A minibinder against a viral deaminase domain

The starting design is a 73-residue minibinder of three helices, which lays the first two against a largely helical surface of its target, a CMP/dCMP-type deaminase domain-containing protein from a viral metagenome. All structures and binding changes here come from computation on predicted interfaces, not from measurement.

Target sequence: MEESEEFNRPNWDQYFINIAKLTSERSNCIKRRVGCVIVKDKRILSLGYNGTPANTLNCYQGGCKRCMDQYNESDKIAAKHLDLCMCLHAEENAILFVSKTDLKDSTIYITLIPCISCVKKILQCQIKRVVYINNYSEELDKITIDILKLNNIEIVKCDEF

Starting binder: GLTPEEMAILRVLVEELDPDDAPMMLQLLQFYLSEARQNPDGSMSDAERRREIRFLQRQIRIARRRQREREQQ

The predicted pose of the binder on its target:
């Protein structure tokens, strides 16, 4: 106990999930801030956070009407009209500019469990392991987890530090 | 077993299923059907199990129809 407290060194998952959390602080989304880090062989391949596309207005400045409406109405409109949202997911931004060859067999660290749309991208890129902090919805999360496991992708919940 | 809330979500996902996603959805539905038939933790009554099986079979039929629509494009 005393030695471990003095030599407070996180394991690799704790280390990379903390980097994903720090990355989320750059998110421009008024509704929710999500960060993502993709790692292979203990090397960071990419970082991503959710927000509106490059060279458009930031979400908190009105760049995404869908997010602004949902923010002003609080929790009244669940995940409705997601296809009208101008904000890219953290996972999407992390994957977008990395080759499939580099993404294969990597681990993706995300501050929020991926949605089904991003699960499809994870499958297509052959990412082998998902590590996340926060659940979104008990019912949707079960479906997400089952899809990943059925496709031989490990998914692990990691606590914040 | 699937809760009523989980079945409601599956119904919506299948009703609005993109035909390109049909293979992934069928894999998931077939897994749940197998689990319901085996009832491995013994948590469901026979009536609950039969209801879940009928629900899943219906969702599988819908998802297969969506898959066929894609193949005809």
């Amino acid at each position: 106990m005393e030695e471990s407290e003095e030599f407070n060194r996180p394991n690799w998952d704790q280390y990379f999930i903390n980097i994903a959390k720090l990355t989320s602080e750059r998110s421009n989304c008024i509704k929710r801030r999500v960060g993502c880090v993709i790692v292979k062989d203990k090397r960071i391949l990419s970082l991503g956070y959710n927000g509106t596309p490059a060279n458009t207005l930031n979400c908190y400045q009105g760049g995404c009407k869908r997010c602004m409406d949902q923010y002003n109405e609080s929790d009244k409109i669940a995940a409705k009209h997601l296809d009208l949202c101008m904000c890219l997911h953290a996972e999407e931004n992390a994957i977008l500019f990395v080759s499939k060859t580099d993404l294969k067999d990597s681990t993706i660290y995300i501050t929020l469990i991926p949605c089904i749309s991003c699960v499809k991208k994870i499958l297509q890129c052959q990412i082998k392991r998902v590590v996340y902090i926060n659940n979104y919805s008990e019912e949707l999360d079960k479906i997400t987890i089952d899809i990943l496991k059925l496709n031989n992708i490990e998914i692990v919940k990691c606590d914040e530090f | 077993g699937l809760t009523p809330e989980e079945m409601a979500i599956l119904r919506v996902l299948v009703e609005e299923l993109d035909p390109d996603d049909a293979p992934m959805m069928l894999q998931l539905l077939q897994f749940y059907l197998s689990e319901a038939r085996q009832n491995p933790d013994g948590s469901m009554s026979d009536a609950e199990r039969r209801r879940e099986i009928r629900f899943l079979q219906r969702q599988i039929r819908i998802a297969r129809r969506r898959q066929r629509e894609r193949e005809q494009q």

On binder helix 1, E5 and E6 lie against target E139, with E6 also reaching K142, while I9, L10 and L13 cover a hydrophobic patch formed by target I116, L140 and I143. On helix 2, D21 makes a salt bridge with target K120, M24 and L28 meet target I147, and F31 rests on target L150. Binder Q27 hydrogen-bonds to target N151 and the L150 backbone, and binder Y32 to target D146. Throughout, positions up to 73 are the binder's and higher ones the target's. Each trial starts from the best design so far, the reference, and is compared with it.

Trial 1 introduces M24Y, L28E and F31N, and the prediction is a much worse binder. No reliable pose emerges, so I can reason only from the old contacts. M24 and L28 cover target I147, and F31 covers L150. Polar side chains would suit that surface poorly, and E28 would also bring a negative charge beside target D146.

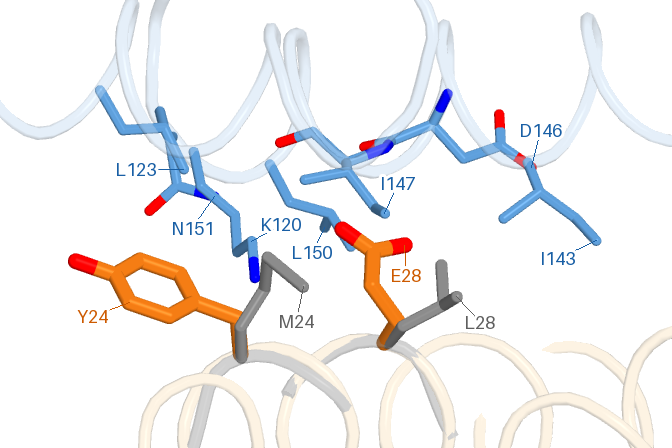
M24Y and L28E, laid onto the earlier pose near target K120, D146 and I147, with old side chains gray, new ones orange and target residues blue. Throughout, dashed lines are the polar contacts of just the one model drawn; the text counts only contacts that most of the models share.

With E6L, L13V and Q27T in trial 2, predicted affinity falls sharply. L6 adds a contact with target I143, but the shorter V13 no longer reaches I116 or I143. T27 touches target L150 without making the glutamine's hydrogen bonds, and binder I9 also leaves I143. These losses plausibly outweigh anything gained at position 6.

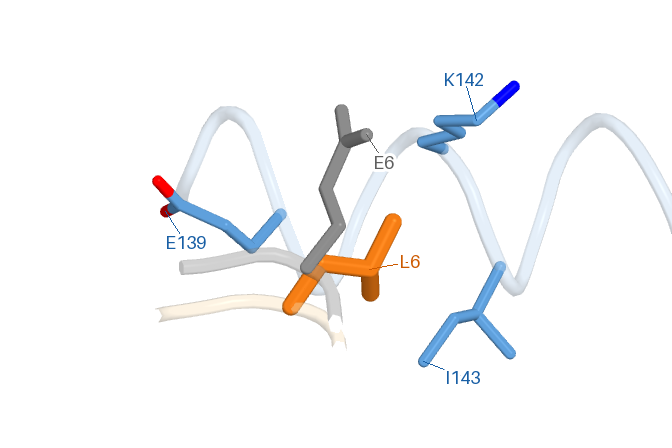
E6L beside target E139, K142 and I143.

The trial 3 variant, L2N, E6H and L28F, behaves in the model as a severely compromised binder. It cannot be placed with confidence. L2 only grazes target K142 in the reference, so I suspect the other replacements, particularly a rigid phenyl ring where L28 fits against target D146 and I147.

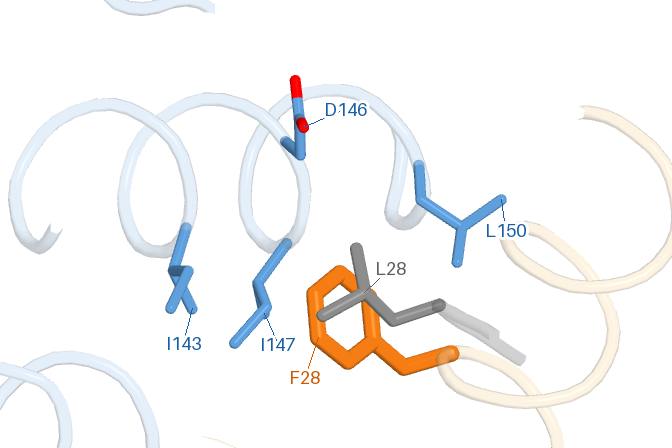
L28F among target I143, D146, I147 and L150.

With E6D, Q27Y and F31D in trial 4, the modelled association seems to deteriorate badly, and the pose becomes uncertain. Tyrosine is unlikely to reproduce the hydrogen bonds from Q27 to target N151 and the L150 backbone, while aspartate puts a charge where F31 covers a leucine.

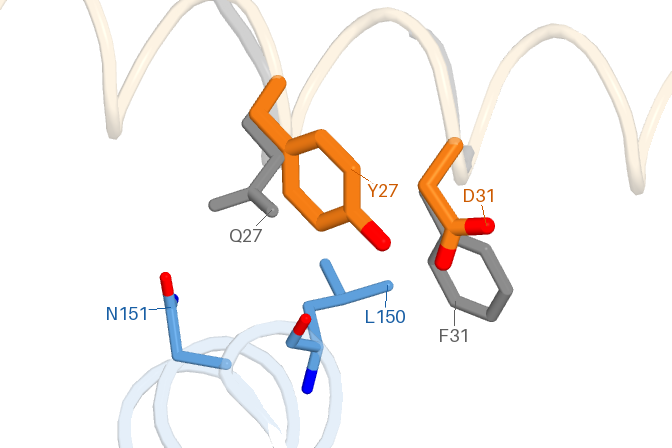
Q27Y and F31D, laid onto the earlier pose beside target L150 and N151.

With E5R, L28V and F31K in place for trial 5, computed binding is far weaker than for the reference. R5 stays on target E139 and K31 on L150, while V28 keeps I147 and trades D146 for L150. Binder I9 loses target I143. A smaller side chain at 28 and a charged one at 31 may cover the hydrophobic surface less well.

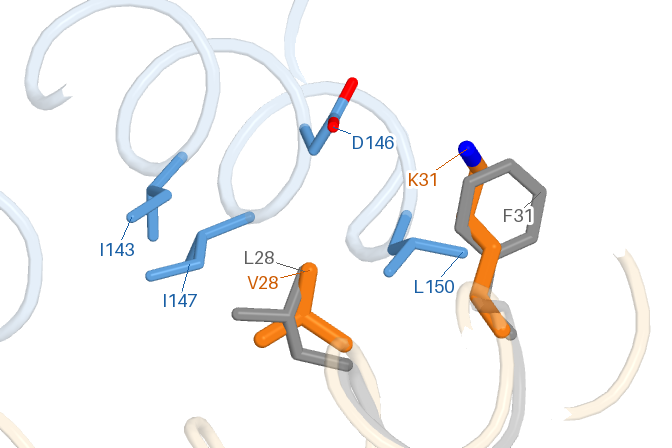
L28V and F31K near target D146, I147 and L150.

Trial 7's predecessor in the series, trial 6, brings E6Q, M24F and L28I, and the expected result is a much worse binder. There is no dependable pose to inspect. Positions 24 and 28 both remain hydrophobic, which suggests that shape also matters around target I147, although E6Q could share the blame.

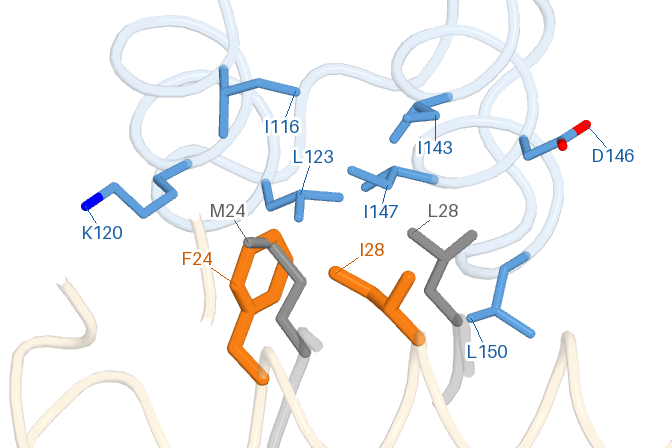
M24F and L28I near target I116, K120, D146 and I147.

With E5K, E6V and D18A in trial 7, predicted affinity rises. K5 keeps the contact with target E139, while V6 keeps E139 and exchanges K142 for the hydrophobic I143. Binder Y32 picks up K142. Removing glutamates from beside an acidic target residue probably eases repulsion, and valine extends the nonpolar face of helix 1. Loop position 18 has no lasting target contact before or after. The contributions cannot be separated, and all three replacements enter the reference.

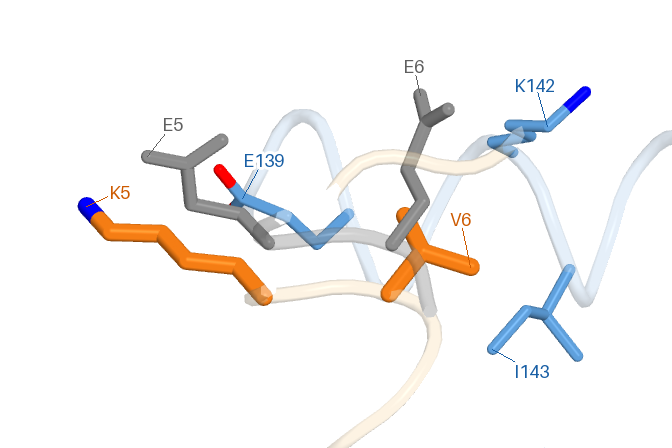
E5K and E6V beside target E139, K142 and I143.

The trial 8 variant, K5R, I9V and L28M, is modelled as a much poorer binder. R5 forms a salt bridge with target E139, and V9 keeps the isoleucine's partners. However, M28 leaves target D146 for I143 and L150 while keeping I147, binder V6 loses I143, and Y32 loses K142. The new salt bridge apparently cannot pay for the rearranged packing.

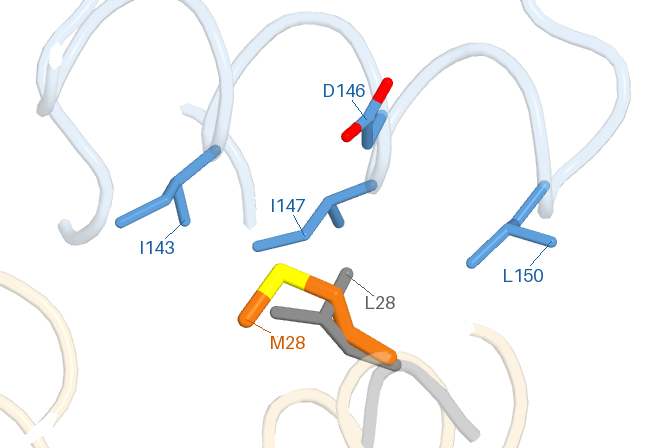
L28M among target I143, D146, I147 and L150.

With L13Y, F31Y and Q72A in trial 9, the computed association seems to improve. Y13 keeps target I116 and I143, Y31 keeps L150, and binder M24 now reaches I116 too. Position 72, on helix 3, stays out of the interface. Tyrosine may fill the space at 13 more fully, and at either position it offers a ring for packing with a tip that tolerates water. All three replacements are carried forward.

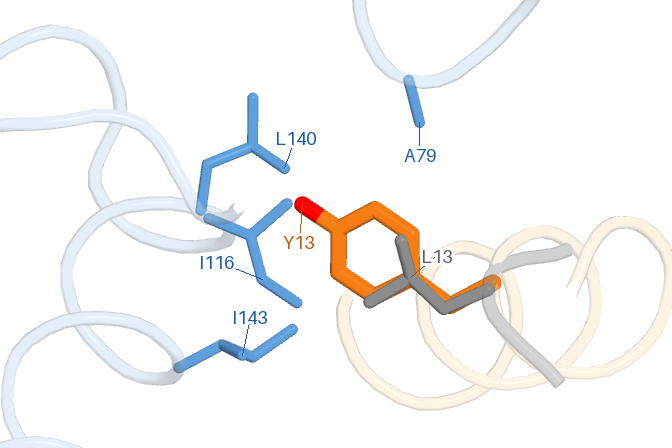
L13Y among target A79, I116, L140 and I143.

With P4A, M7Q and A63I in place for trial 10, predicted binding is stronger than for the reference. None of these positions makes steady contact with the target before or after, so direct contacts do not explain the gain. Elsewhere, binder V12 now meets target A79, and E16 meets K80. A subtle change in how helix 1 sits is possible, but that is a guess. This variant becomes the reference.

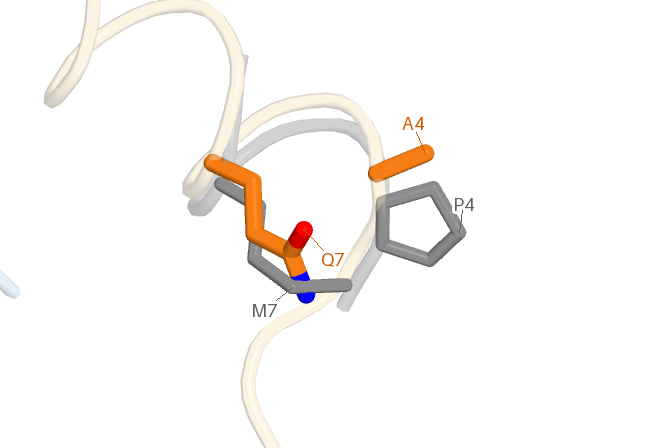
P4A and M7Q, with no target residue near enough to be drawn.

Trial 11 makes V12R, E16F and L28V, and by prediction this is probably a worse binder. In the reference, V12 lies against target A79 and K80, while E16 touches K80 and hydrogen-bonds to the H81 backbone. Neither R12 nor F16 holds on to the target. V28 again trades target D146 for L150, and binder Q27 loses its hydrogen bond to the L150 backbone. Even so, the setback is milder than the earlier ones.

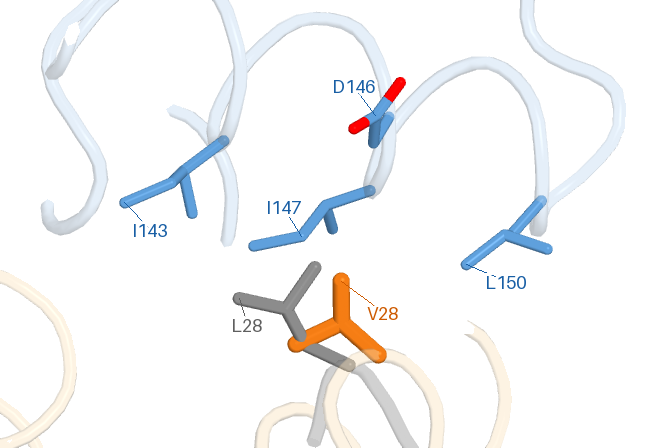
L28V among target I143, D146, I147 and L150.

With K5L, L10M and Y32K in trial 12, computed affinity drops steeply. The variant has no trustworthy pose. K5 and L10 ordinarily meet target E139 and I143, while Y32 lies against K142 and hydrogen-bonds to D146. Lysine could in principle pair with that aspartate, but it lacks the ring, which may be part of the cost.

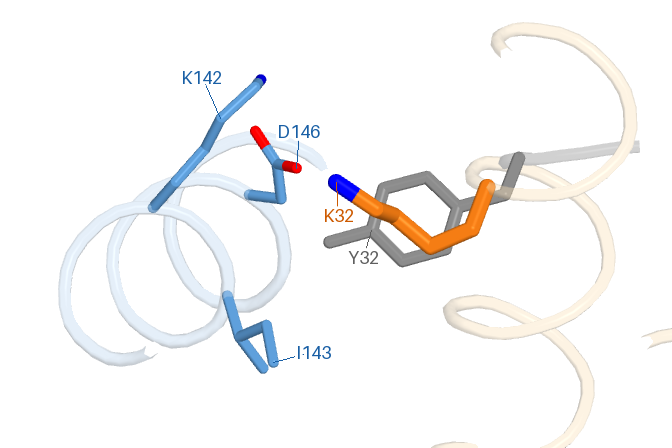
Y32K beside target K142, I143 and D146.

The trial 13 variant, A8G, I9K and L10F, behaves in the prediction as a badly weakened binder. Where I9 spans target E139, L140 and I143, K9 keeps only L140. F10 still meets I143, but binder V12 and E16 lose A79 and K80 respectively. A charge probably suits this hydrophobic patch poorly, and glycine at 8, though outside the interface, may loosen the helix.

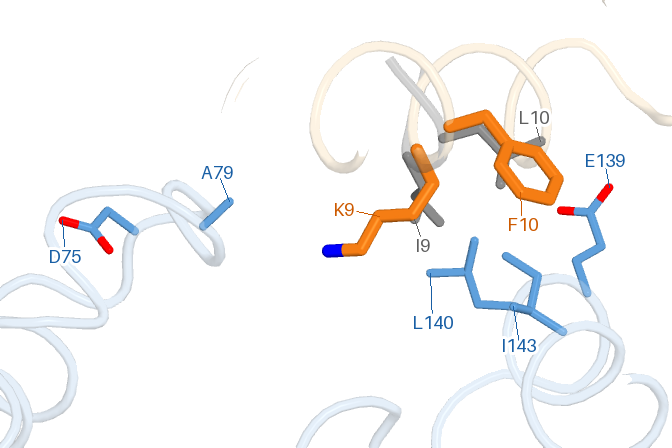
I9K and L10F near target A79, E139, L140 and I143.

With K5Y, V6H and I9N in trial 14, the modelled association seems to worsen greatly. Y5, H6 and N9 gain hydrogen bonds to the target backbone at K76, E139 and A79 respectively. Yet N9 gives up E139 and I143, binder E16 loses K80, and L28 loses D146. Polar groups must shed water to form such bonds, so they may be a poor exchange for the isoleucine's packing.

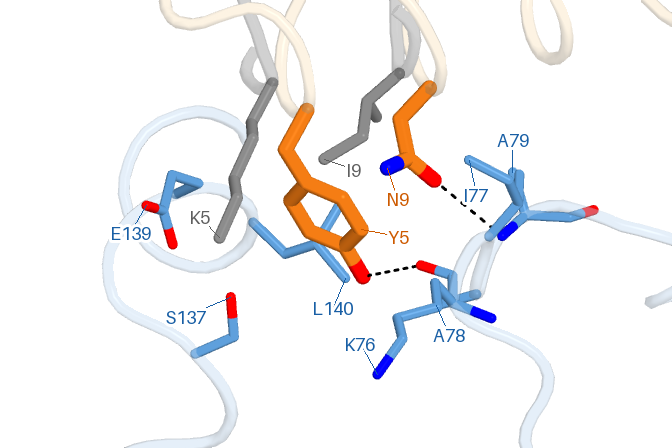
I9N and K5Y near target K76, I77, A79, E139 and L140.

With K5Y, Y13L and Y31K in place for trial 15, binding is expected to be far weaker than for the reference. Y13 by now touches target A79 as well as I116 and I143, whereas L13 keeps only I116. K31 stays on L150 and makes a salt bridge with D146, but also approaches the like-charged K142. The binder shifts, and V6 and L10 both come off target I143, which I take to be a serious loss.

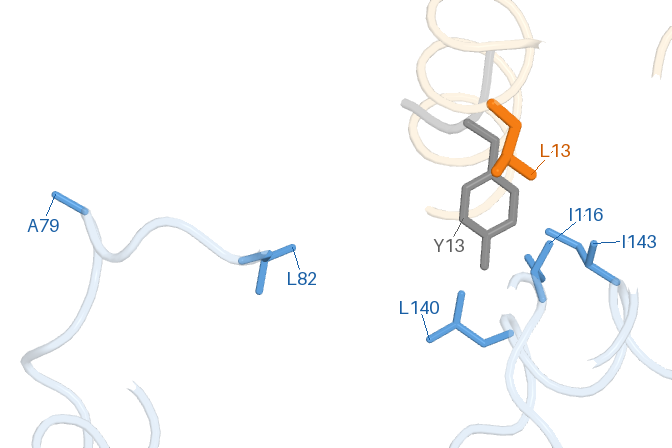
Y13L among target A79, L82, I116 and I143.

Trial 16 introduces V12T, Y13F and L28M, and the model points to a much worse binder. T12 lets go of target A79 and K80, F13 keeps only I143, and M28 trades D146 for I143. Binder E16 also loses K80, and M24 loses I116. The tyrosine hydroxyl may help seat the ring at 13, but the accompanying replacements prevent a clean test.

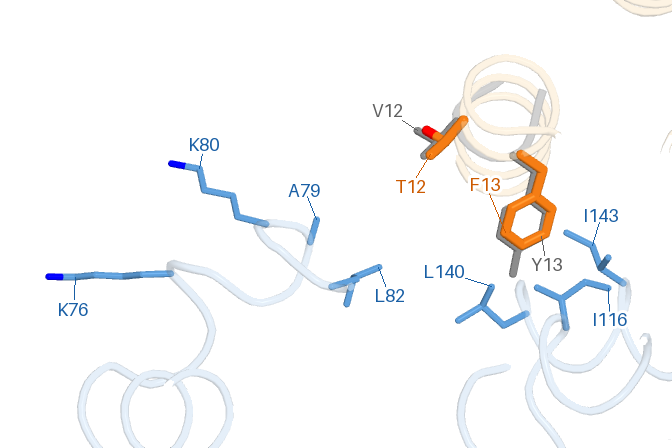
Y13F and V12T near target A79, K80, I116 and I143.

With K5E, Y13L and Y31A in trial 17, predicted affinity falls a long way. E5 returns an acid to the side of target E139, and A31 offers L150 only a methyl group. L13 keeps target I116 and I143 but misses A79, while binder V12 loses A79 and M24 loses I116. This fits the idea that Y13 supports its neighbours' packing.

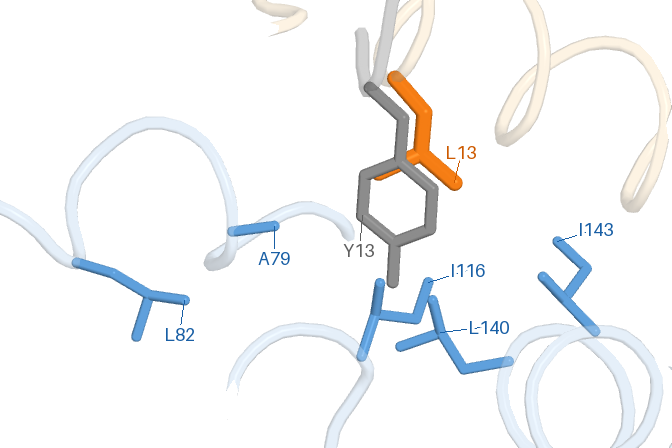
Y13L near target A79, I116, L140 and I143.

The trial 18 variant, T3N, V6T and L28R, is computed to be a heavily compromised binder. Its placement is unresolved. T3 only brushes target E139 in the reference, so the likelier causes are a hydroxyl where V6 meets I143 and a long, charged side chain where L28 meets I147. The nearby target D146 does not appear to rescue the arginine.

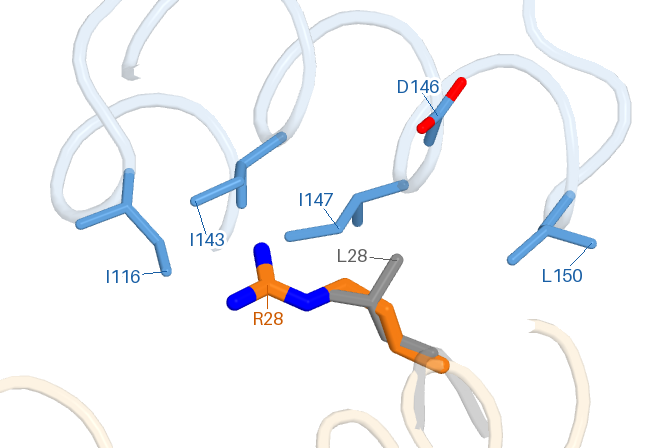
L28R, laid onto the earlier pose among target I143, D146, I147 and L150.

With L2V, Y13H and E16R in trial 19, the predicted association seems to deteriorate sharply. V2 gives up only a marginal contact with target K142. H13 keeps I116 but loses A79 and I143, and R16 hydrogen-bonds to the A79 backbone instead of engaging K80 and H81. Once again binder V12 loses A79 and M24 loses I116, suggesting that the smaller, more polar ring cannot stand in for tyrosine.

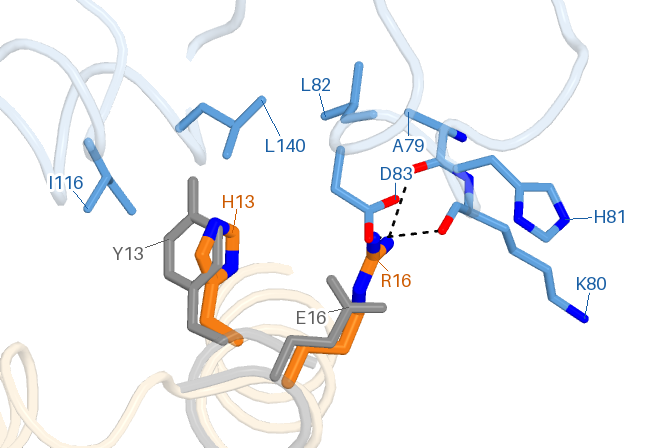
Y13H and E16R near target A79, K80, H81 and I116.

The best design is therefore the one from trial 10, predicted to bind far better than the start. It carries P4A, E5K, E6V, M7Q, L13Y, D18A, F31Y, A63I and Q72A.

Final binder: GLTAKVQAILRVYVEELAPDDAPMMLQLLQYYLSEARQNPDGSMSDAERRREIRFLQRQIRIIRRRQREREAQ

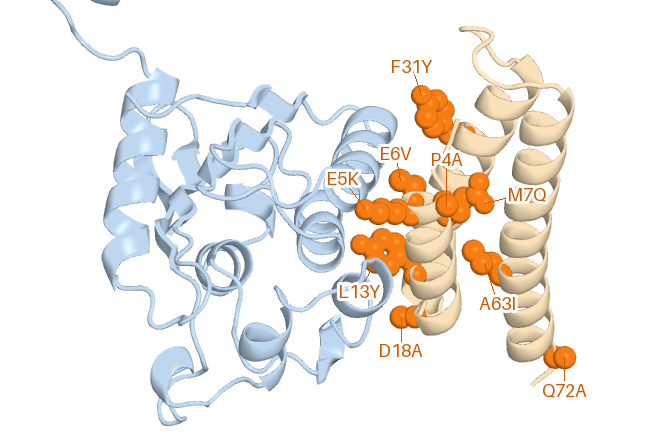
The final complex, with the target pale blue, the binder pale orange and side chains that differ from the start as orange spheres.

The predictions favor a binder that closely covers the target's hydrophobic surface at I116, L140, I143, I147 and L150. That means aliphatic side chains at V6, I9 and L10, methionine at 24, leucine at 28 and tyrosines at 13 and 31. Around this core they favor lysine at 5 beside target E139, with V12 and E16 engaging the target from A79 to H81. The best design also retains the polar links from D21 to target K120, Q27 to N151 and the L150 backbone, and Y32 to D146, though D21 is never varied.

Because replacements come in groups, each preference is an inference. The predictions argue against acids beside target E139, charged or strongly polar side chains at 9, 28 and 31, and smaller ones at 13. Every variant that replaces L28 fares worse, even with another hydrophobic residue, and added salt bridges or hydrogen bonds do not rescue the variants that disturb the core packing.